# Side-chain changes in a minibinder against a Toprim domain-containing protein

A phenylalanine in a loop, with arginines nearby, marked the binding site on the target, a Toprim domain-containing protein from the TACK group. The starting binder was a 64-residue miniprotein with two helices joined by a loop. All structures and outcomes here came from computer prediction, and none was measured in an experiment.

Target sequence: MRASTCRSSPDELRSRLQGLIRELNDEASRGAVVLVEGPRDEAALRAAGYSGPLIKVKALGGRARSLGEILSSEYRKAVLLVDFDREGSKLAVHIRRQLSFYGVEVDVRFRESFFEAFSGEVREVESLRRFTEEGSEGAGFQWI

Starting binder: QSSSSSSEDKELFMTFMMMMFNLMMQVAAEAEENGEFTPELEELLDEAIDKFFDLYDEFLEANQ

In silico complex, binder last:
Amino acid sequence: MRASTCRSSPDELRSRLQGLIRELNDEASRGAVVLVEGPRDEAALRAAGYSGPLIKVKALGGRARSLGEILSSEYRKAVLLVDFDREGSKLAVHIRRQLSFYGVEVDVRFRESFFEAFSGEVREVESLRRFTEEGSEGAGFQWI
Amino acid sequence: QSSSSSSEDKELFMTFMMMMFNLMMQVAAEAEENGEFTPELEELLDEAIDKFFDLYDEFLEANQ
Repeated sequence: MRASTCRSSPDELRSRLQGLIRELNDEASRGAVVLVEGPRDEAALRAAGYSGPLIKVKALGGRARSLGEILSSEYRKAVLLVDFDREGSKLAVHIRRQLSFYGVEVDVRFRESFFEAFSGEVREVESLRRFTEEGSEGAGFQWI
Repeated sequence: QSSSSSSEDKELFMTFMMMMFNLMMQVAAEAEENGEFTPELEELLDEAIDKFFDLYDEFLEANQ
């Protein structure tokens, strides 16, 4: 069996990640902000090369109304990148509902693209670091 | 290549589950667009998400 799985090679996943990060940076230049759960997710996206605005939504303590007011005043679009699990998915639904009242576009395509491409390998945003050059260099600590 | 059938079953399941997940998200998107994203719809989506991850996690654990 030549193509026995939908799994991409590590190099293909790294290339896919780099492409998605370039697109995220492009969206940020057009007035987008990235929403993640916490500091480790932020660190992973920064290591991957994201250089735009970012909000850690768990730091807000579930105050989606404050998030809506901040977003509608400062940004045109929110790109939602939360973990692909039960809690992250419910958080995503909640945020989308709350922000629907504020006229801010919520973009979940990057979340879907990341987790579809990394299906079975990555379920948390922070784990994307394994496919960055920093993560690859950090993995060397385990072999020395 | 003695494991090709098992790989195809996992692949089919993962494709099906991602299709189901994307349909749930499309329901949310249509509700946003139509201005009808009610608390009741959010609750239904939360229940669907719970059942989705019950099946998804169970399958992944069984197939490591």

Each step changed the best binder so far, called the reference, and only predicted improvements were carried forward.

## Step 1: Pro39 to Ile, Tyr56 to Phe

In the binder's second helix, Pro39 lay against target Arg97, and Tyr56 against target Phe84 and Arg123. Predicted affinity after both changes stood about level with that of the reference. Ile39 made no lasting contact, while Phe56 kept both partners, suggesting that neither the proline nor the hydroxyl contributed much.

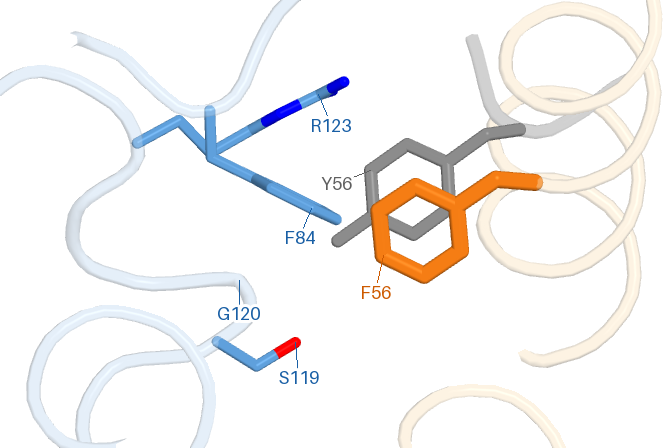
Tyr56 to Phe, with the old side chain gray, the new one orange, and target Phe84 and Arg123 blue. Dashes in these pictures mark polar contacts in a single prediction; the text follows the consensus of the predictions, so the two can differ.

## Step 2: Ile49 to Tyr

Binder Ile49, midway along the second helix, rested on target Ser89 and Lys90. Tyrosine here hurt predicted binding. It touched Ser89 and target Val93, and binder Phe21 lost its contact with Ser89, so the larger ring probably crowded this spot.

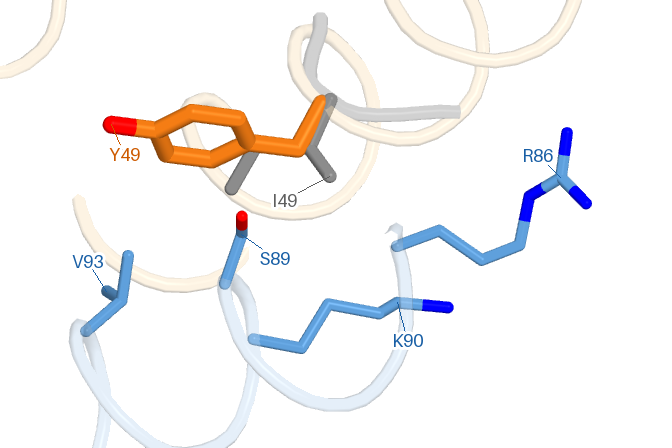
Ile49 to Tyr beside target Ser89, Lys90 and Val93.

## Step 3: Phe37 to Glu, Ile49 to Val

Phe37, in the binder's loop, covered target Val93, Arg96 and Arg97, while Ile49 met target Ser89 and Lys90. With both changes, modelled association was strongly disfavored relative to the reference. Val49 kept its partners, but Glu37 only grazed Arg97. Losing the ring's broad surface was the likelier cause, though this step did not separate the changes.

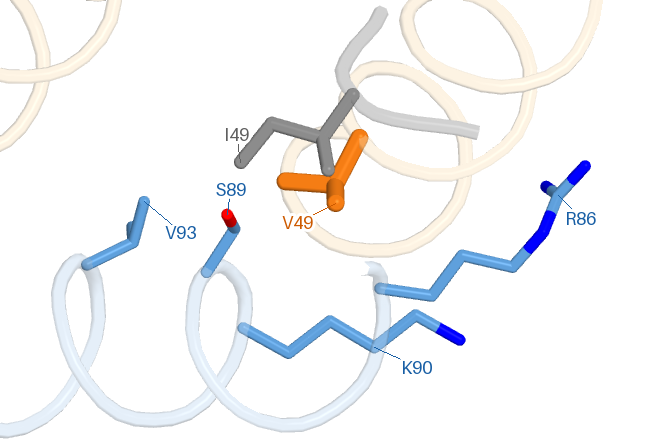
Ile49 to Val near target Ser89 and Lys90.

## Step 4: Pro39 to Arg, Ile49 to Val

Binder Pro39 touched target Arg97, and Ile49 sat against target Ser89 and Lys90. With these changes, the binder's predicted hold was essentially unchanged. Arg39 found no stable partner, and Val49 contacted target Arg86 and Lys90. Valine thus appeared tolerable, pointing further to Glu37 as the problem in step 3.

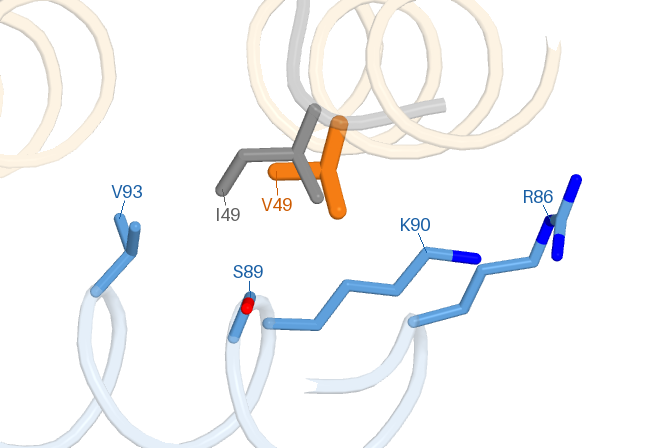
Ile49 to Val with target Arg86, Ser89 and Lys90.

## Step 5: Glu42 to Arg

Binder Glu42, in the second helix, touched target Val93, hydrogen-bonded to target His94 and formed a salt bridge with target Arg97. With the charge reversed, the binder was predicted to bind much as before. Arg42 lay on His94, near the like-charged Arg97. New contacts, including a hydrogen bond from binder Asp46 to His94, may have offset the lost bridge.

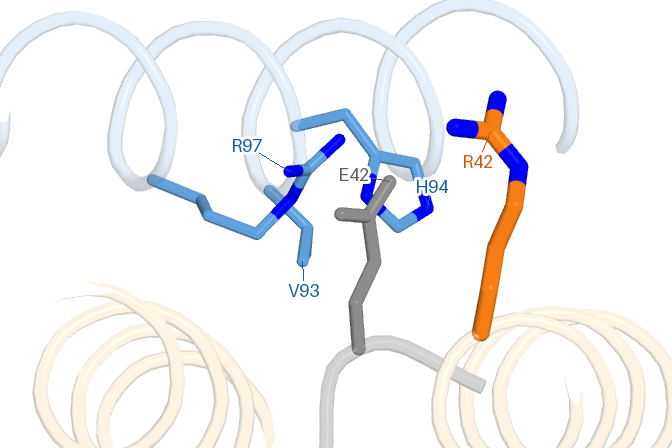
Glu42 to Arg beside target Val93, His94 and Arg97.

## Step 6: Tyr56 to Gln

The ring of binder Tyr56 lay against target Phe84 and Arg123. Computed binding worsened with glutamine. Gln56 hydrogen-bonded to Arg123 but left Phe84, and binder Asp57 lost its salt bridge to Arg123. Since phenylalanine had been tolerated, the aromatic ring seemed to be what mattered.

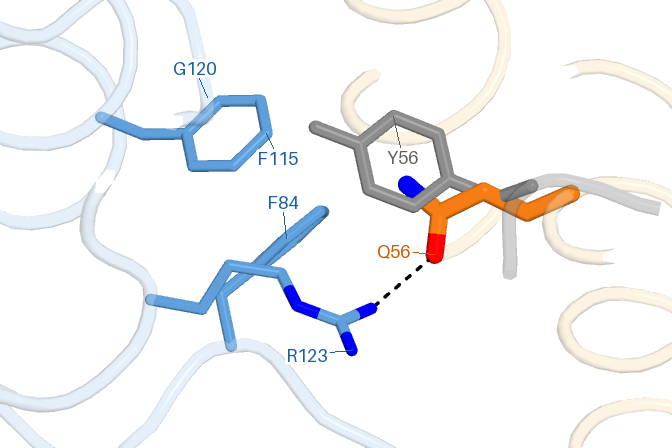
Tyr56 to Gln near target Phe84 and Arg123.

## Step 7: Leu60 to Lys

Binder Leu60, late in the second helix, only brushed target Arg123. Predicted affinity after the change fell below that of the reference. Lys60 placed a positive charge near Arg123, making repulsion a plausible cause.

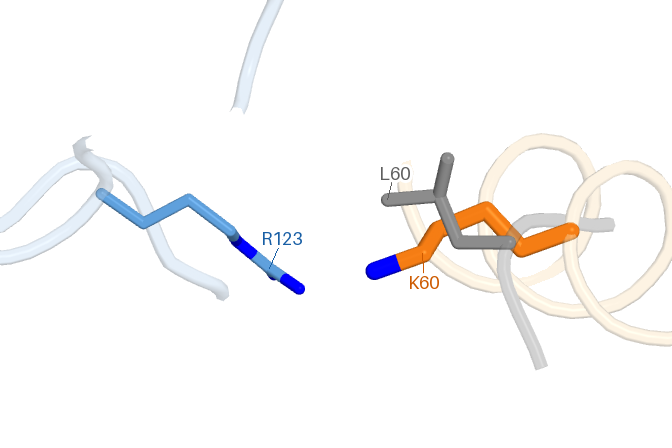
Leu60 to Lys beside target Arg123.

## Step 8: Glu11 to Asp, Asp50 to Pro

Glu11, in the binder's first helix, had no consistent partner. Asp50, in the second, formed salt bridges with target Arg86 and Lys90 and a backbone hydrogen bond to Arg86. Together the changes badly hurt predicted binding. The binder could not be placed reliably, leaving its contacts unknown. Proline removed a charge and probably disturbed the helix, but was not tested alone.

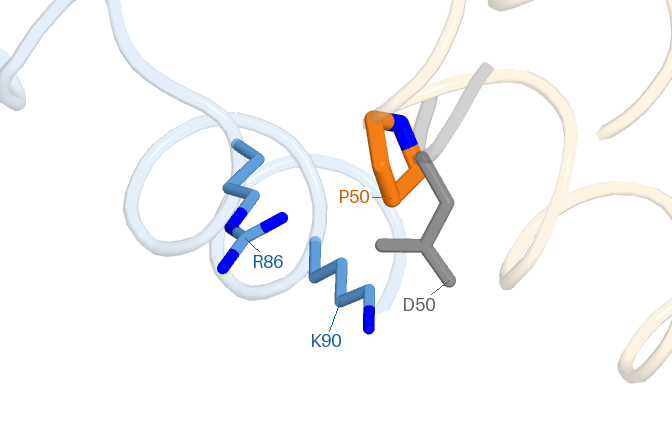
Asp50 to Pro with target Arg86 and Lys90.

## Step 9: Glu11 to Lys, Met18 to Ile

In the binder's first helix, Glu11 lacked a regular contact and Met18 touched target Phe84. Modelled association was favored over the reference, and this variant became the new reference. Lys11 remained unengaged, whereas Ile18 reached target Glu112, Phe115 and Glu116 as well as Phe84. The branched side chain may have seated the helix better, although the charge reversal could also have contributed.

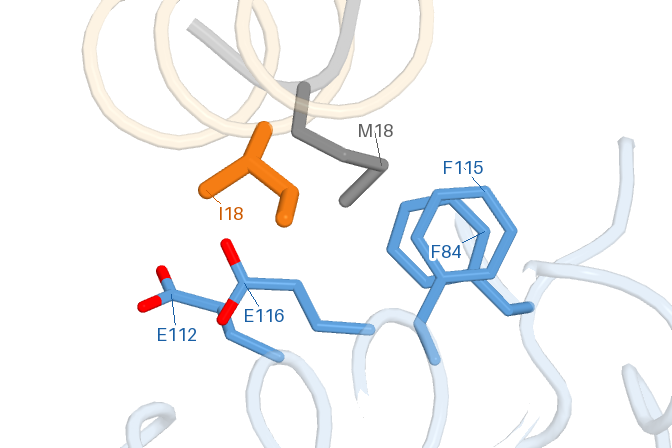
Met18 to Ile, with the old binder laid onto the new pose, near target Phe84, Glu112, Phe115 and Glu116.

## Step 10: Phe37 to Asp

In the new reference, binder Phe37 rested on target Arg97. With aspartate, the predicted hold loosened sharply. Asp37 formed a salt bridge with Arg97, as did binder Glu42, while binder Glu32 lost its own. Charge pairing apparently could not replace a large ring in this loop.

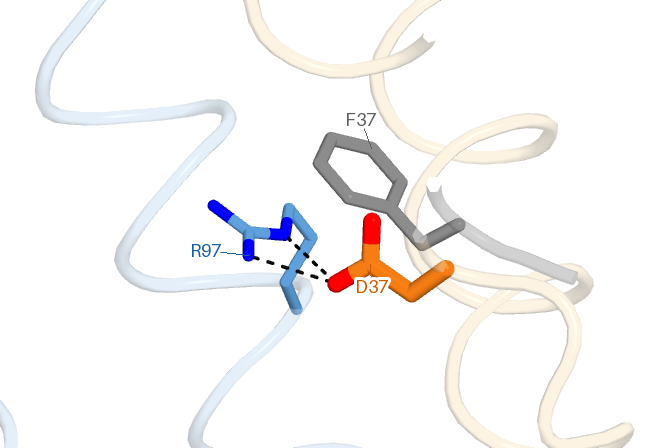
Phe37 to Asp beside target Arg97.

## Step 11: Phe13 to Met, Asn22 to Arg, Met25 to Leu, Phe53 to Tyr

In the binder's first helix, Phe13 had no settled contact, Asn22 hydrogen-bonded to target Glu112, and Met25 touched target Ala92, Val93, Arg96 and Val108. In the second, Phe53 lay along target Phe84, Asp85 and Arg86. The changed binder was predicted to bind more readily and became the reference.

Arg22 formed a salt bridge with Glu112. Tyr53 kept the ring's contacts and added hydrogen bonds to target Ser89 and the backbone of Phe84 and Asp85. Leu25 lost Val108, and Met13 stayed unengaged. The new polar contacts plausibly explained the gain, but no single change could be credited.

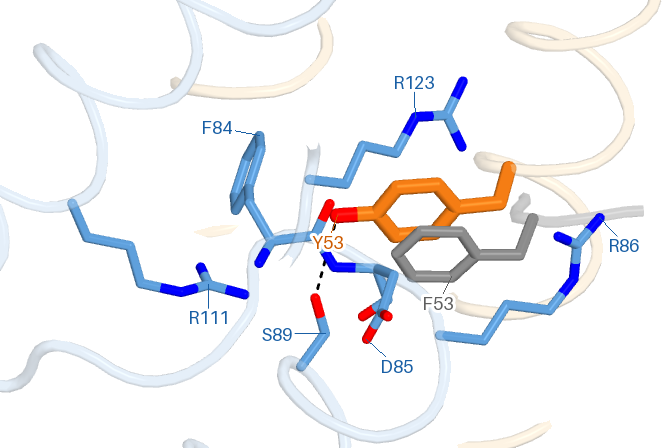
Phe53 to Tyr among target Phe84, Asp85, Arg86 and Ser89.

## Step 12: Met14 to Asp

Binder Met14, in the first helix, lay against target Phe115 and Glu116. Computed binding improved with aspartate, which was carried into the reference. Asp14 touched the same residues, so its own contacts did not explain the gain. Farther away, binder Asp50 gained a salt bridge and backbone hydrogen bond to target Arg86 while nearing the like-charged target Glu87, perhaps reflecting a shift in seating.

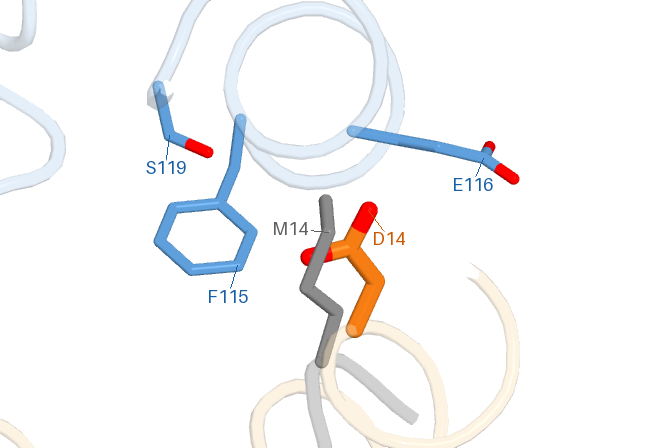
Met14 to Asp near target Phe115, Glu116 and Ser119.

## Step 13: Ser6 to Ala, Asp54 to Glu

Ser6, early in the binder's first helix, grazed target Cys6, and Asp54, in the second, formed a salt bridge with target Arg86. Predicted affinity after both changes stayed close to that of the reference. Ala6 brushed target Ser4 and Cys6, and Glu54 scarcely reached Arg86, so that particular bridge seemed dispensable.

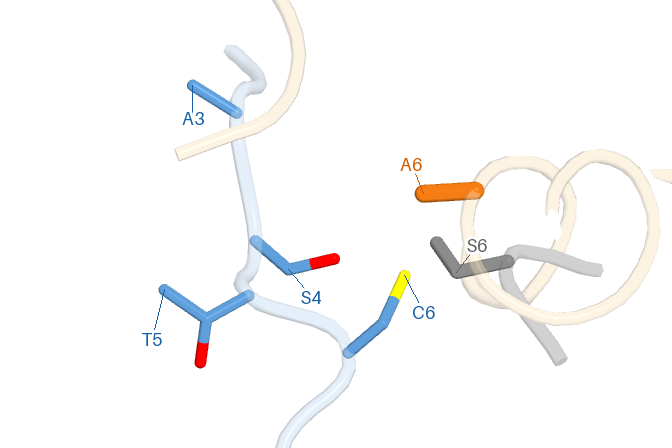
Ser6 to Ala beside target Ser4 and Cys6.

## Step 14: Glu33 to Arg, Phe37 to Trp, Glu42 to Gln, Leu60 to Phe

Binder Glu33, late in the first helix, touched target Ser100. Phe37 rested on target Arg97, which Glu42 only skimmed, and Leu60 grazed target Ser119 and Arg123. The changes made little difference to predicted binding. Arg33 kept Ser100 but neared the positive target Arg96, Trp37 stayed on Arg97, Gln42 remained marginal, and Phe60 met target Gly120. Tryptophan appeared to serve as an alternative ring, though opposing effects could have cancelled.

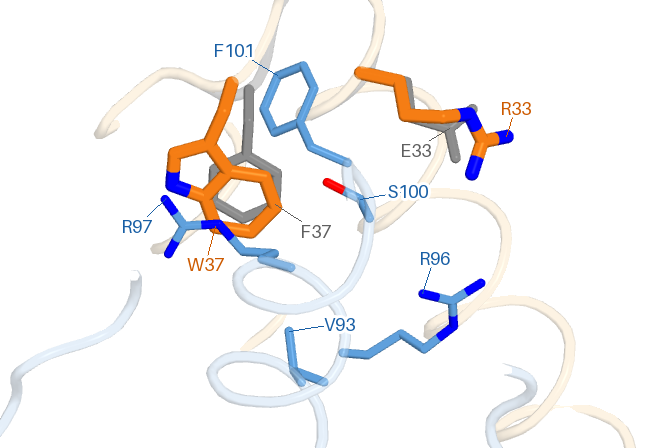
Glu33 to Arg and Phe37 to Trp near target Arg96, Arg97 and Ser100.

## Step 15: Ile18 to Val, Glu32 to Asn, Phe37 to Val, Asp57 to Met

Binder Ile18 touched target Glu112, and Phe37 touched target Arg97. Glu32, in the first helix, lay on target Phe101 and paired with Arg97, while Asp57, in the second, paired with target Arg86 and Arg123. Modelled association of this variant was heavily disfavored relative to the reference.

Both valines stayed in contact, Asn32 hydrogen-bonded to target Ser100 and the Arg97 backbone, and Met57 lay on Arg123. The lost salt bridges at positions 32 and 57 and the missing loop ring could each have contributed.

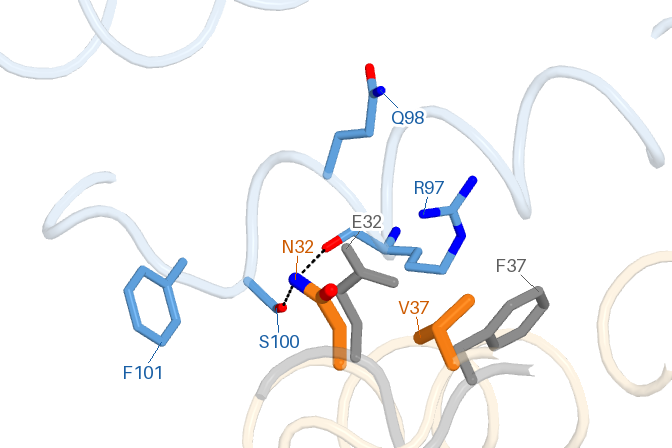
Glu32 to Asn and Phe37 to Val beside target Arg97, Ser100 and Phe101.

## Step 16: Ala28 to Tyr, Ile49 to Leu

Binder Ala28, in the first helix, touched target Arg97, while Ile49 met target Arg86, Ser89 and Lys90. With both changes, the predicted hold loosened greatly. Tyr28 reached target Val93 and Arg97, and Leu49 lost Arg86. Binder Ala29 and Glu33 parted from target Arg96 and Ser100, respectively. Tyrosine may have wedged the helix away, although leucine's different shape could also have mattered.

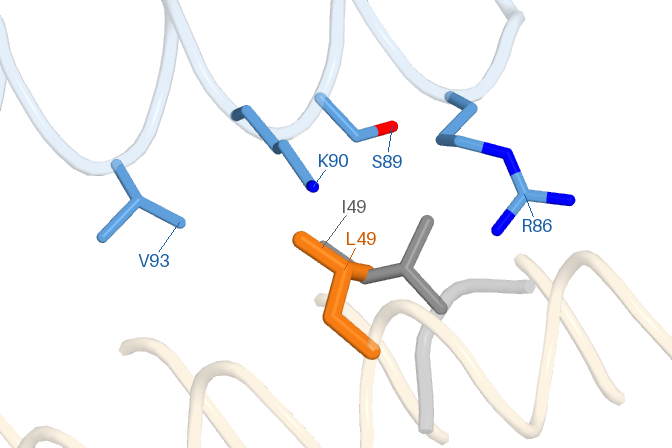
Ile49 to Leu with target Arg86, Ser89 and Lys90.

## Step 17: Lys10 to His, Glu42 to Gln

Binder Lys10, in the first helix, hydrogen-bonded to the backbone of target Glu116, and Glu42 skimmed target Arg97. The changed binder was expected to bind about as before. His10 lost that bond and brushed target Cys6, while Gln42 still grazed Arg97. Both positions seemed peripheral.

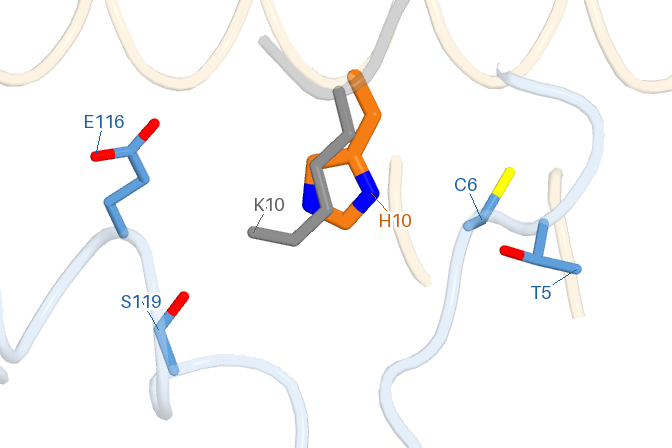
Lys10 to His near target Cys6 and Glu116.

## Step 18: Phe21 to Val, Glu42 to His, Ile49 to Phe, Asp57 to Leu

Binder Phe21, in the first helix, covered target Ser89, Ala92 and Val93, and Ile49 met target Arg86, Ser89 and Lys90. Glu42 grazed target Arg97, and Asp57 paired with target Arg86 and Arg123. Computed binding worsened severely. No dependable arrangement emerged, so contacts could not explain the loss. Reshaping the central packing while removing salt bridges may have been too disruptive.

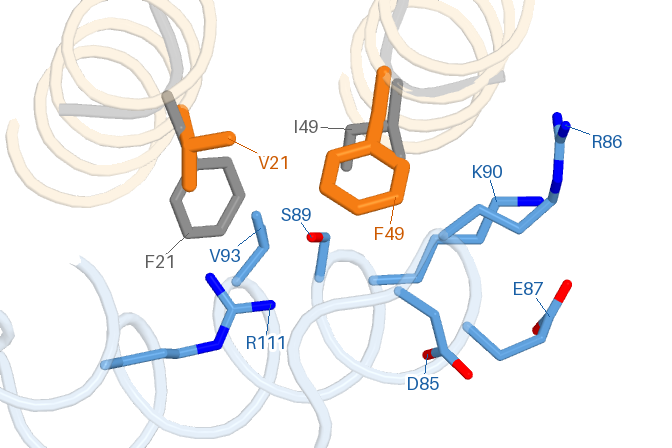
Ile49 to Phe and Phe21 to Val, with the variant laid onto the earlier design's pose, near target Ser89, Lys90 and Val93.

## The resulting design

The best design was the reference from step 12, predicted to bind far better than the start. It carried Glu11 to Lys, Phe13 to Met, Met14 to Asp, Met18 to Ile, Asn22 to Arg, Met25 to Leu and Phe53 to Tyr.

Final binder: QSSSSSSEDKKLMDTFMIMMFRLMLQVAAEAEENGEFTPELEELLDEAIDKFYDLYDEFLEANQ

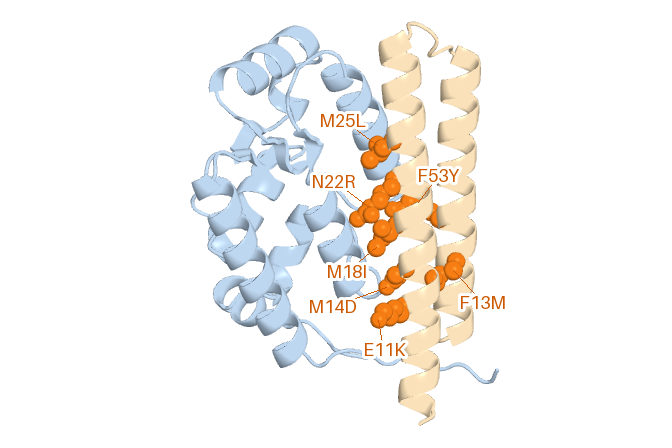
The whole final complex, with the target pale blue, the binder pale orange, and side chains that differ from the start as orange spheres.

## What the predictions favored

The predictions favored aromatic rings at binder position 37, against target Arg97, and at 56, against target Arg123. Between them, binder Phe21, Leu25 and Ile49 packed along the target helix bearing Ser89 and Val93, with compact, beta-branched isoleucine or valine apparently suiting position 49. Binder Ile18, Arg22 facing target Glu112, and Tyr53 hydrogen-bonding to the target's Phe84 loop all arrived in favorable combinations. Binder Asp14 helped on its own, for unclear reasons.

Acidic side chains at binder positions 32, 50 and 57 complemented the target's Arg97, Arg86, Lys90 and Arg123, although none was changed alone. Binder positions 6, 10, 39, 42 and 54 tolerated the substitutions tried.

The predictions argued against trading the binder's rings at 37 or 56 for smaller polar side chains, even ones that formed a salt bridge or hydrogen bond. They also disfavored an aromatic ring at 49 and lysine at 60 and, less certainly, bulk at 28 and proline at 50 within the second helix.